Designing an antibody against a bacterial ester cyclase

The target is a bacterial ester cyclase: MTGTEVSGHDEAEALKSVVRRNTEQVQGQGDFALFEELFADDFVDHTPQPGTTPDKAGVLVLYKRLRGAFPDFRPEIHWQTVDAGIVTTFKTYHGTHLGEFLGIAATGRVIQFETVDAMRVRDGRITDHWGVANLYSVLQQLGQLPNP

The starting antibody Fv, numbered sequentially along each chain, is: VH: DVQLQESGPSLVKPSQTLSLTCSVTGDLDPYFNWSWIRKFPGNRLEYMGYVFLFGITNYNPSLKSRISITRDTSKNQYYLDLNSVTTEDTATYYCANGAGDYWGQGTLVTVSA VL: DIVLTQSPATLSVTPGNSVSLSCRASQSIEKALHWYQQKSHESPRLLIKAATERESGIPSRFSGSGSGTDFTLSINSVETEDFGMYFCQQNHNWNKTFGGGTKLEIK

Modelled complex:
């Protein structure tokens, strides 16, 4: 350990761990006390979902909407990468459509869709978010698009 | 909490365009699916169409040539235009969200010469 | 089009008795069926979503069952406030449709 910094691998894994805890424990298990710990007060969402504010309060609204629409909501992380303090996570969301989602009344259908997000982590807290989700596939799975 | 209210004419002449406005107040969700439903004399309901996510519209095929549903998100309003009406379009018109848990009070529109 | 056939068209009942209302779909709609109540001079009120899930605030005497093509709304111990029209509605696909309705009236 003498003269050695914490390895780049250890730093990367620590950053990934913050984002993984948010995905699995906050989103997946509804631990919103942990949400308050993991998100910086000056957090900025650069790709806010429509009708949410681009801040910590907006992310909380989104997470509660997901769990309300899908009481069995389960995120499945496939892989993560880190570059310059930004953790990128590729994952699949799973759920049974038992509450309103995207303006669609509950259908009882089991759905799954892919998301990719990028989160900057500083001092053990998430400070920035960019993300995309395969929402078109959700509309197709729920039968809400006309046939091509 | 969300509230919806229909407004527009109560009497329209055949061949004219029926135009209605739904005004929405409260905590509006932009994913809010804006639907128009009508109830005919004799208590039959018809789902006319809706506008949802990014302005995508779906219309009842029986009305597709005559119906237009649009929105103005800056005013929290959405609109129904039904062209070339006949007496068979006499009905109570409702706006509602796609989940069906918020409905306007309904407005009776009579189509008569 | 997915056709929803409700039966009976009219159901006369003495308050305190229990009733069942039927909705039959022309093809499988899985669980994408919803039940509404409409009393005189009121807007429709959502009772049951996704065939079996009671909407918040709806009395427990209302229950829904079924999947696929055959669905039932049950009202245990009908109360005087329950009289009115009952509609089923499906959102299995983009072209949403209603059933023809069942009128529940006092016997």
């Amino acid at each position: 350990m003498t003269g050695t910094e914490v390895s780049g691998h250890d730093e990367a894994e620590a950053l990934k761990s913050v984002v993984r805890r948010n995905t699995e424990q906050v989103q997946g298990q509804g631990d919103f006390a942990l949400f308050e710990e993991l998100f910086a007060d000056d957090f900025v969402d650069h790709t806010p979902q429509p009708g949410t504010t681009p801040d910590k309060a907006g992310v909380l609204v989104l997470y509660k909407r997901l769990r309300g629409a899908f009481p069995d909501f389960r995120p499945e992380i496939h892989w993560q990468t880190v570059d310059a303090g930004i953790v990128t996570t590729f994952k699949t969301y799973h759920g049974t459509h038992l509450g309103e989602f995207l303006g669609i009344a509950a259908t009882g259908r089991v759905i799954q869709f892919e998301t990719v997000d990028a989160m900057r982590v500083r001092d053990g807290r998430i400070t920035d978010h960019w993300g995309v989700a395969n929402l078109y596939s959700v509309l197709q799975q729920l039968g809400q698009l006309p046939n091509p | 909490d969300v509230q919806l209210q229909e407004s527009g004419p109560s009497l329209v002449k055949p061949s004219q365009t029926l135009s209605l406005t739904c005004s929405v107040t409260g905590d509006l969700d932009p994913y809010f699916n804006w639907s128009w439903i009508r109830k005919f004399p004799g208590n039959r309901l018809e789902y006319m169409g809706y506008v949802f996510l990014f302005g995508i519209t779906n219309y009842n095929p029986s009305l597709k040539s005559r119906i237009s549903i649009t929105r103005d998100t800056s005013k929290n309003q959405y609109y129904l235009d039904l062209n070339s009406v006949t007496t068979e379009d006499t009905a109570t018109y409702y706006c509602a969200n796609g989940a069906g848990d918020y409905w306007g009070q309904g407005t009776l529109v009579t189509v008569s010469a | 089009d997915i056709v929803l056939t409700q039966s009976p068209a009219t159901l006369s009942v003495t308050p305190g008795n229990s009733v069942s209302l039927s909705c039959r779909a022309s093809q499988s709609i899985e669980k994408a069926l919803h039940w509404y109540q409409q009393k005189s001079h009121e807007s429709p009120r959502l009772l049951i979503k996704a065939a079996t899930e009671r909407e918040s605030g709806i009395p427990s005497r209302f229950s829904g069952s079924g999947s696929g093509t055959d669905f039932t709304l049950s009202i245990n111990s009908v109360e005087t406030e329950d009289f009115g029209m009952y509609f089923c509605q499906q959102n299995h696909n983009w072209n949403k449709t209603f059933g023809g309705g069942t009128k529940l009236e006092i016997k």

All structures and changes in binding described here are computed predictions, with no measurement to confirm them.

Q: What does VL K96Y do in CDR-L3?

A: It is expected to help, and is carried forward. The lysine only grazes target Q144, whereas tyrosine lies against it and forms a hydrogen bond. A ring with a hydroxyl seems well suited to this polar neighbour.

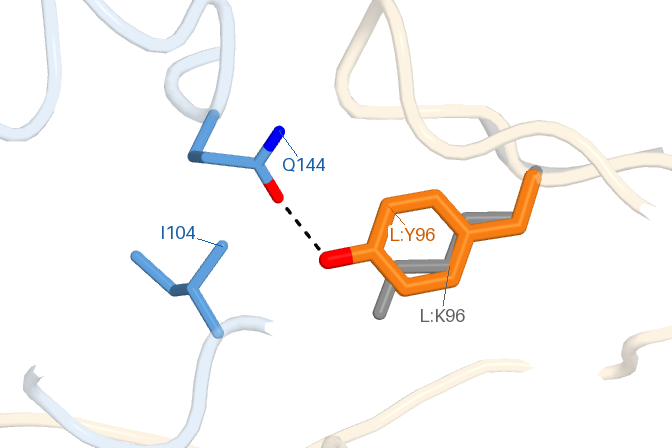
VL K96Y near target I104 and Q144, with the old side chain gray, the new one orange and target residues blue. Throughout, dashed lines are the polar contacts of just the one model drawn; the description keeps to bonds found in a majority of the models.

Q: How does VL N91W fare in the same loop?

A: Predicted binding is much weaker. Asparagine hydrogen-bonds to the backbone of target A105, while its own backbone bonds to Q144. With tryptophan the complex cannot be modelled reliably, perhaps because the site has too little room.

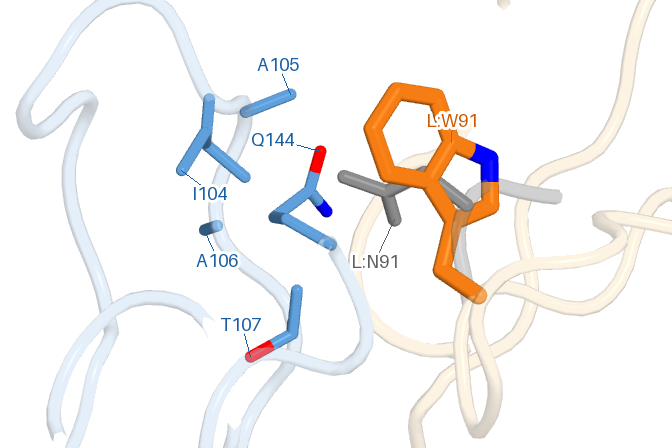
VL N91W near target I104, A105, A106, T107 and Q144.

Q: What happens with VH D101L in CDR-H3?

A: Predicted binding hardly moves, so aspartate stays. It sits near target E100, another negative charge, while leucine makes no lasting contact. Removing that apparent repulsion brings no clear benefit.

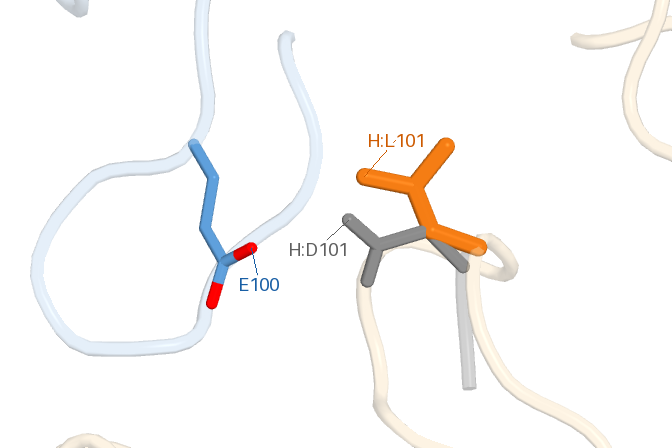
VH D101L near target E100.

Q: What about VL H92Y in CDR-L3?

A: It is expected to be roughly neutral and is not kept. Both rings rest against target R109, and the backbone hydrogen bond survives. Histidine's side-chain bond to R109 disappears, as does the salt bridge from VL E30, suggesting that neither is essential.

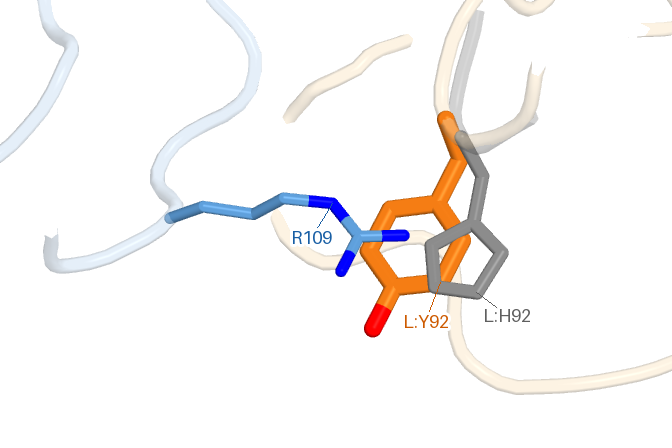
VL H92Y near target R109.

Q: What does VL N93V do next door?

A: It is expected to hurt badly. Asparagine only brushes target G143 and Q144, yet valine leaves no dependable model of the complex. Such light contacts don't explain the loss; the asparagine may help shape CDR-L3.

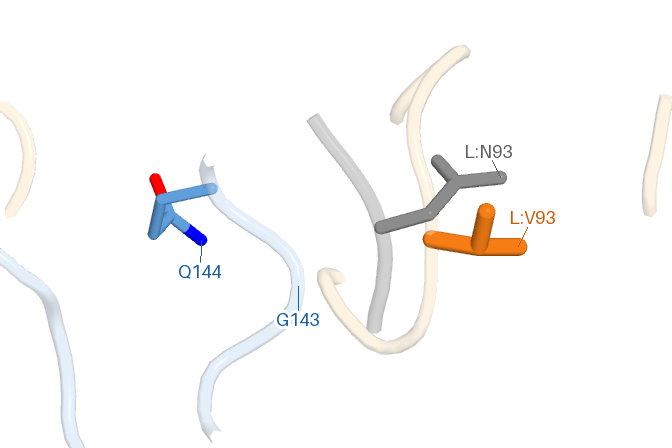
VL N93V near target G143 and Q144.

Q: How does VL N91Y compare with the best design so far?

A: Predicted binding is weaker. Tyrosine presses against target A105 and keeps the backbone bond to Q144, but its side chain bonds to the backbone of A106 instead of A105. VH I56 gains contact with target Y136, while VL A32 loses T107 and VH A99 loses E100. Together with the tryptophan result, this suggests that a large ring here disturbs the fit.

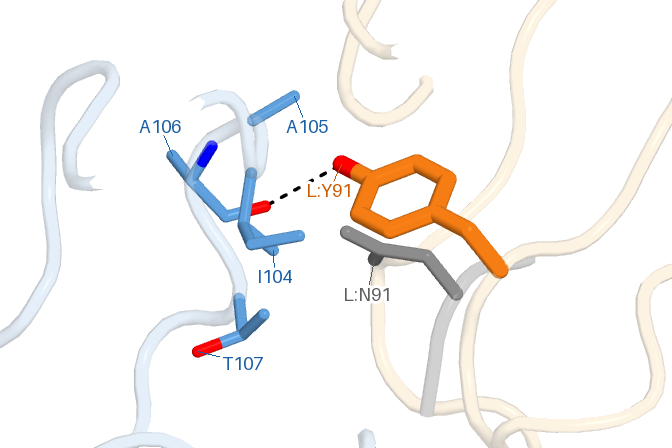
VL N91Y near target I104, A105, A106 and T107.

Q: What comes of VH Y31W+L53H, in CDR-H1 and CDR-H2?

A: The pair is expected to help, and both join VL K96Y in the best design so far. Where tyrosine rests on target P50, tryptophan spreads across Q49, P50, L62, R65, F101 and L102, with hydrogen bonds to the backbones of P50 and G103. The leucine skims target L102, L135 and L139, whereas histidine settles against L102.

Nearby, VH N33 gains a bond to the target's L102 backbone, VH F52 meets I104, and VH F54 meets L139. A broad ring plausibly suits this largely hydrophobic patch, but neither substitution is tried alone, so the credit cannot be divided.

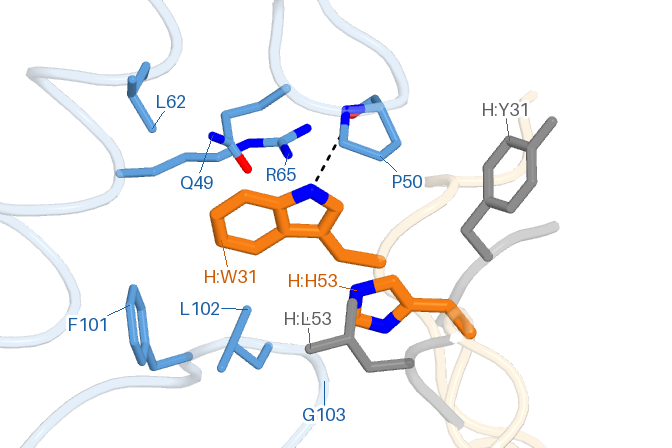
VH Y31W+L53H near target Q49, P50, L62, R65, F101, L102 and G103, with the old binder laid onto the new pose.

Q: What does VH D101E do in CDR-H3?

A: Predicted binding is stronger, and the substitution is kept. The longer glutamate still puts a negative charge near target E100, so its own contacts don't explain the gain. VH A99 now meets target A105 and VL K31 forms a backbone bond with T107, while VH F52 loses contact with L139. The benefit may come from a shift in how the loops sit.

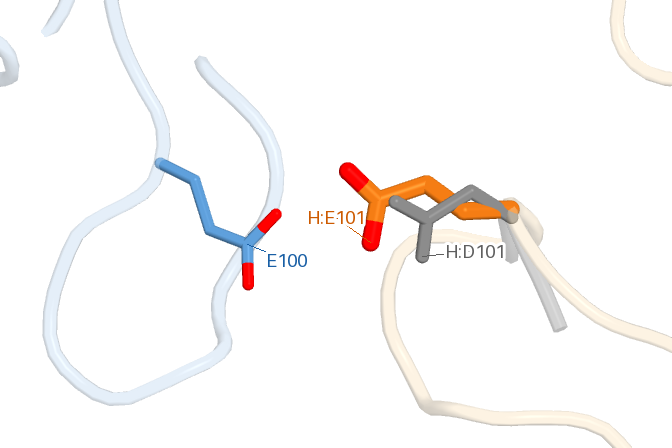
VH D101E near target E100.

Q: How does VH F52K+A99S fare, in CDR-H2 and CDR-H3?

A: This design is expected to hurt severely. Phenylalanine lies against target I104 and alanine against A105, and with both replaced no trustworthy arrangement emerges. Charged or polar groups may suit these nonpolar partners poorly, though either substitution could be responsible.

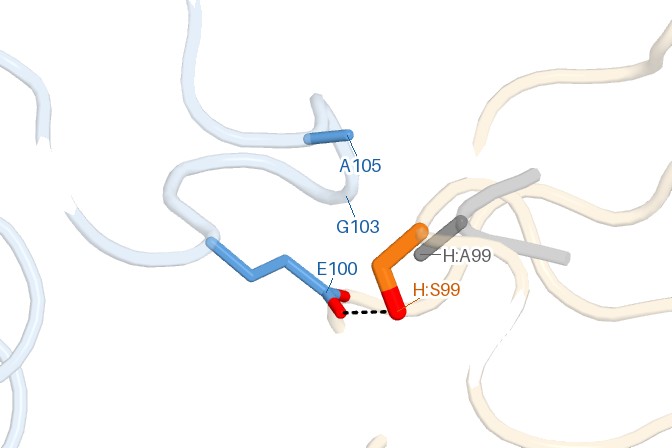
VH A99S near target E100, G103 and A105.

Q: What about VH Y50S in CDR-H2 + VL I29F in CDR-L1?

A: Predicted binding stays about level, and neither is adopted. The tyrosine is only in glancing contact with target Q144, as is the isoleucine with T107, and neither replacement holds a contact. Elsewhere, VH W31 picks up target Q49, VH I56 picks up L145, and VL K31 picks up G108, without a net gain.

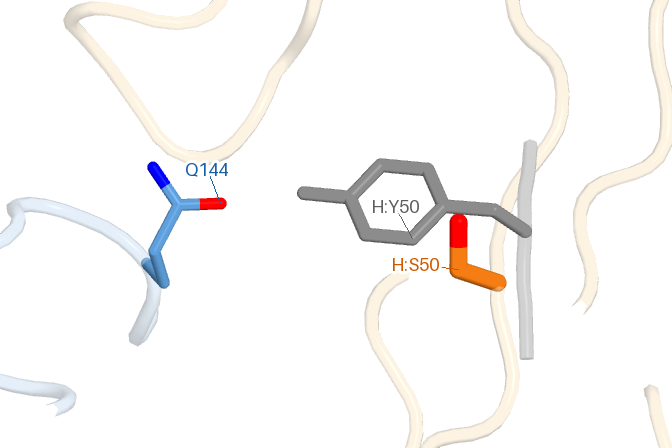
VH Y50S near target Q144.

Q: What is the effect of VH N58R in CDR-H2?

A: It is expected to hurt. Like asparagine, arginine bonds to the backbone of target Q144 and rests on P146, so the local contacts offer no explanation. The bond between VL K31 and target T107 is lost, although other contacts appear, including a salt bridge from VL E30 to R109.

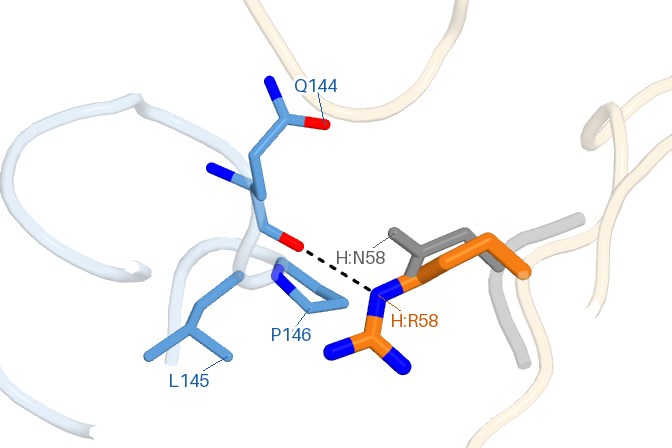
VH N58R near target Q144, L145 and P146.

Q: What happens with VH N33F in CDR-H1?

A: Little change in binding is predicted, and asparagine remains. Its hydrogen bonds to the backbones of target L102 and G103 give way to a ring lying against G103 and I104. VH W31 gains packing with target P50 but loses F101, and VH H53 loses L102. The gains and losses may roughly cancel.

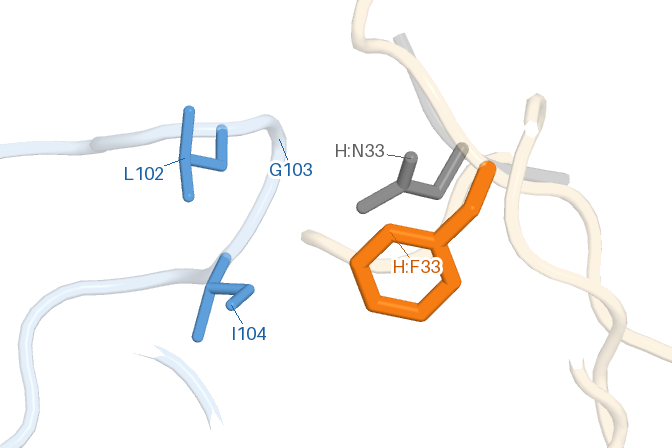
VH N33F near target L102, G103 and I104.

Q: How does VL N93P fare in CDR-L3?

A: Predicted binding is far weaker. Proline grazes target R109 and G143 where asparagine grazes G143 and Q144, and VL K31 loses its bond to T107. Proline and valine both restrict backbone geometry, so each may disfavor a loop shape that asparagine allows.

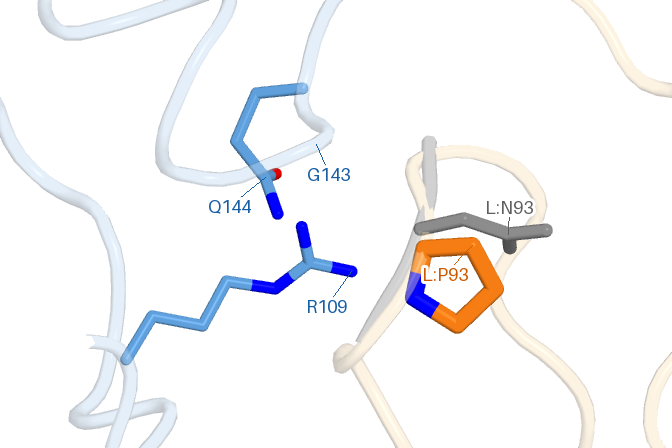
VL N93P near target R109, G143 and Q144.

Q: What comes of VH F52L in CDR-H2 + VL A50P in CDR-L2?

A: Together they are expected to hurt. Leucine scarcely reaches target I104, which phenylalanine contacts firmly, while proline keeps alanine's contact with A106. The bond from VL K31 to target T107 goes, and the salt bridge from VL E30 to R109 appears. Looser packing at I104 is a plausible cause, but the proline could also contribute.

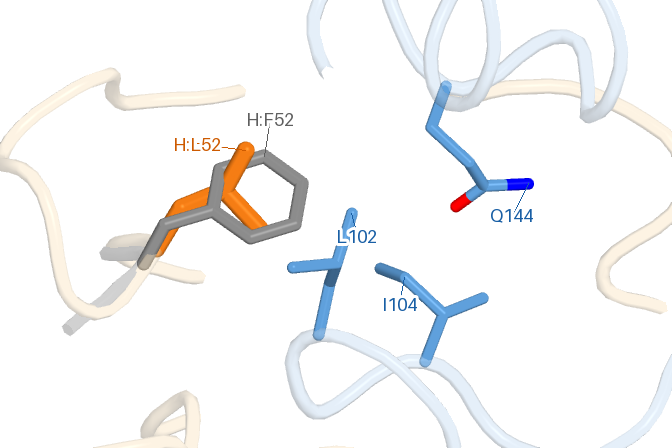
VH F52L near target L102, I104 and Q144.

The best design overall carries VH Y31W+L53H+D101E and VL K96Y. Its interface is modelled with confidence, and its predicted binding is much stronger than at the start.

Its sequence is: VH: DVQLQESGPSLVKPSQTLSLTCSVTGDLDPWFNWSWIRKFPGNRLEYMGYVFHFGITNYNPSLKSRISITRDTSKNQYYLDLNSVTTEDTATYYCANGAGEYWGQGTLVTVSA VL: DIVLTQSPATLSVTPGNSVSLSCRASQSIEKALHWYQQKSHESPRLLIKAATERESGIPSRFSGSGSGTDFTLSINSVETEDFGMYFCQQNHNWNYTFGGGTKLEIK

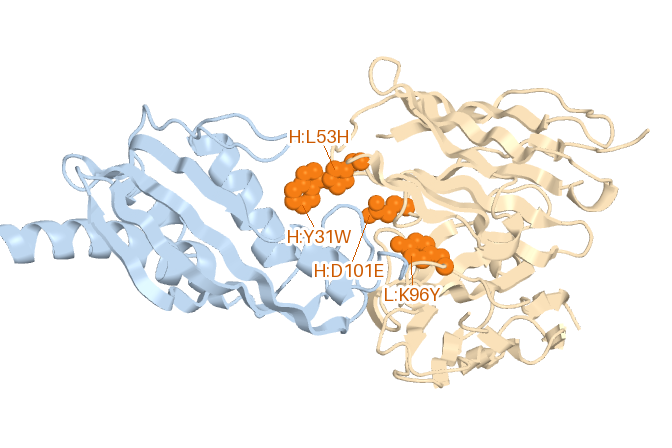
The whole final complex, with the target pale blue, the binder pale orange and the side chains that differ from the start as orange spheres.

For this target, the predictions favor aromatic rings against nonpolar surfaces and compact polar side chains against exposed backbone. VH W31 covers the patch around target L62, F101 and L102, with its partner substitution VH H53 also on L102, while VH F52 and F54 meet I104 and L139. Along target A105 to T107, small residues fit: VH A99 and VL A32, A50 and N91. Target G143 to P146 is held by VL W94, VL Y96 and VH N58, and Q144 appears to welcome a ring that can hydrogen-bond. At VH 101, glutamate is preferred despite the nearby target E100.

The predictions argue against large rings at VL 91, valine or proline at VL 93, and arginine at VH 58. Both designs that replace VH F52 also fare worse, though each carries another substitution. Even a residue with little target contact, such as VL N93, can be worth preserving.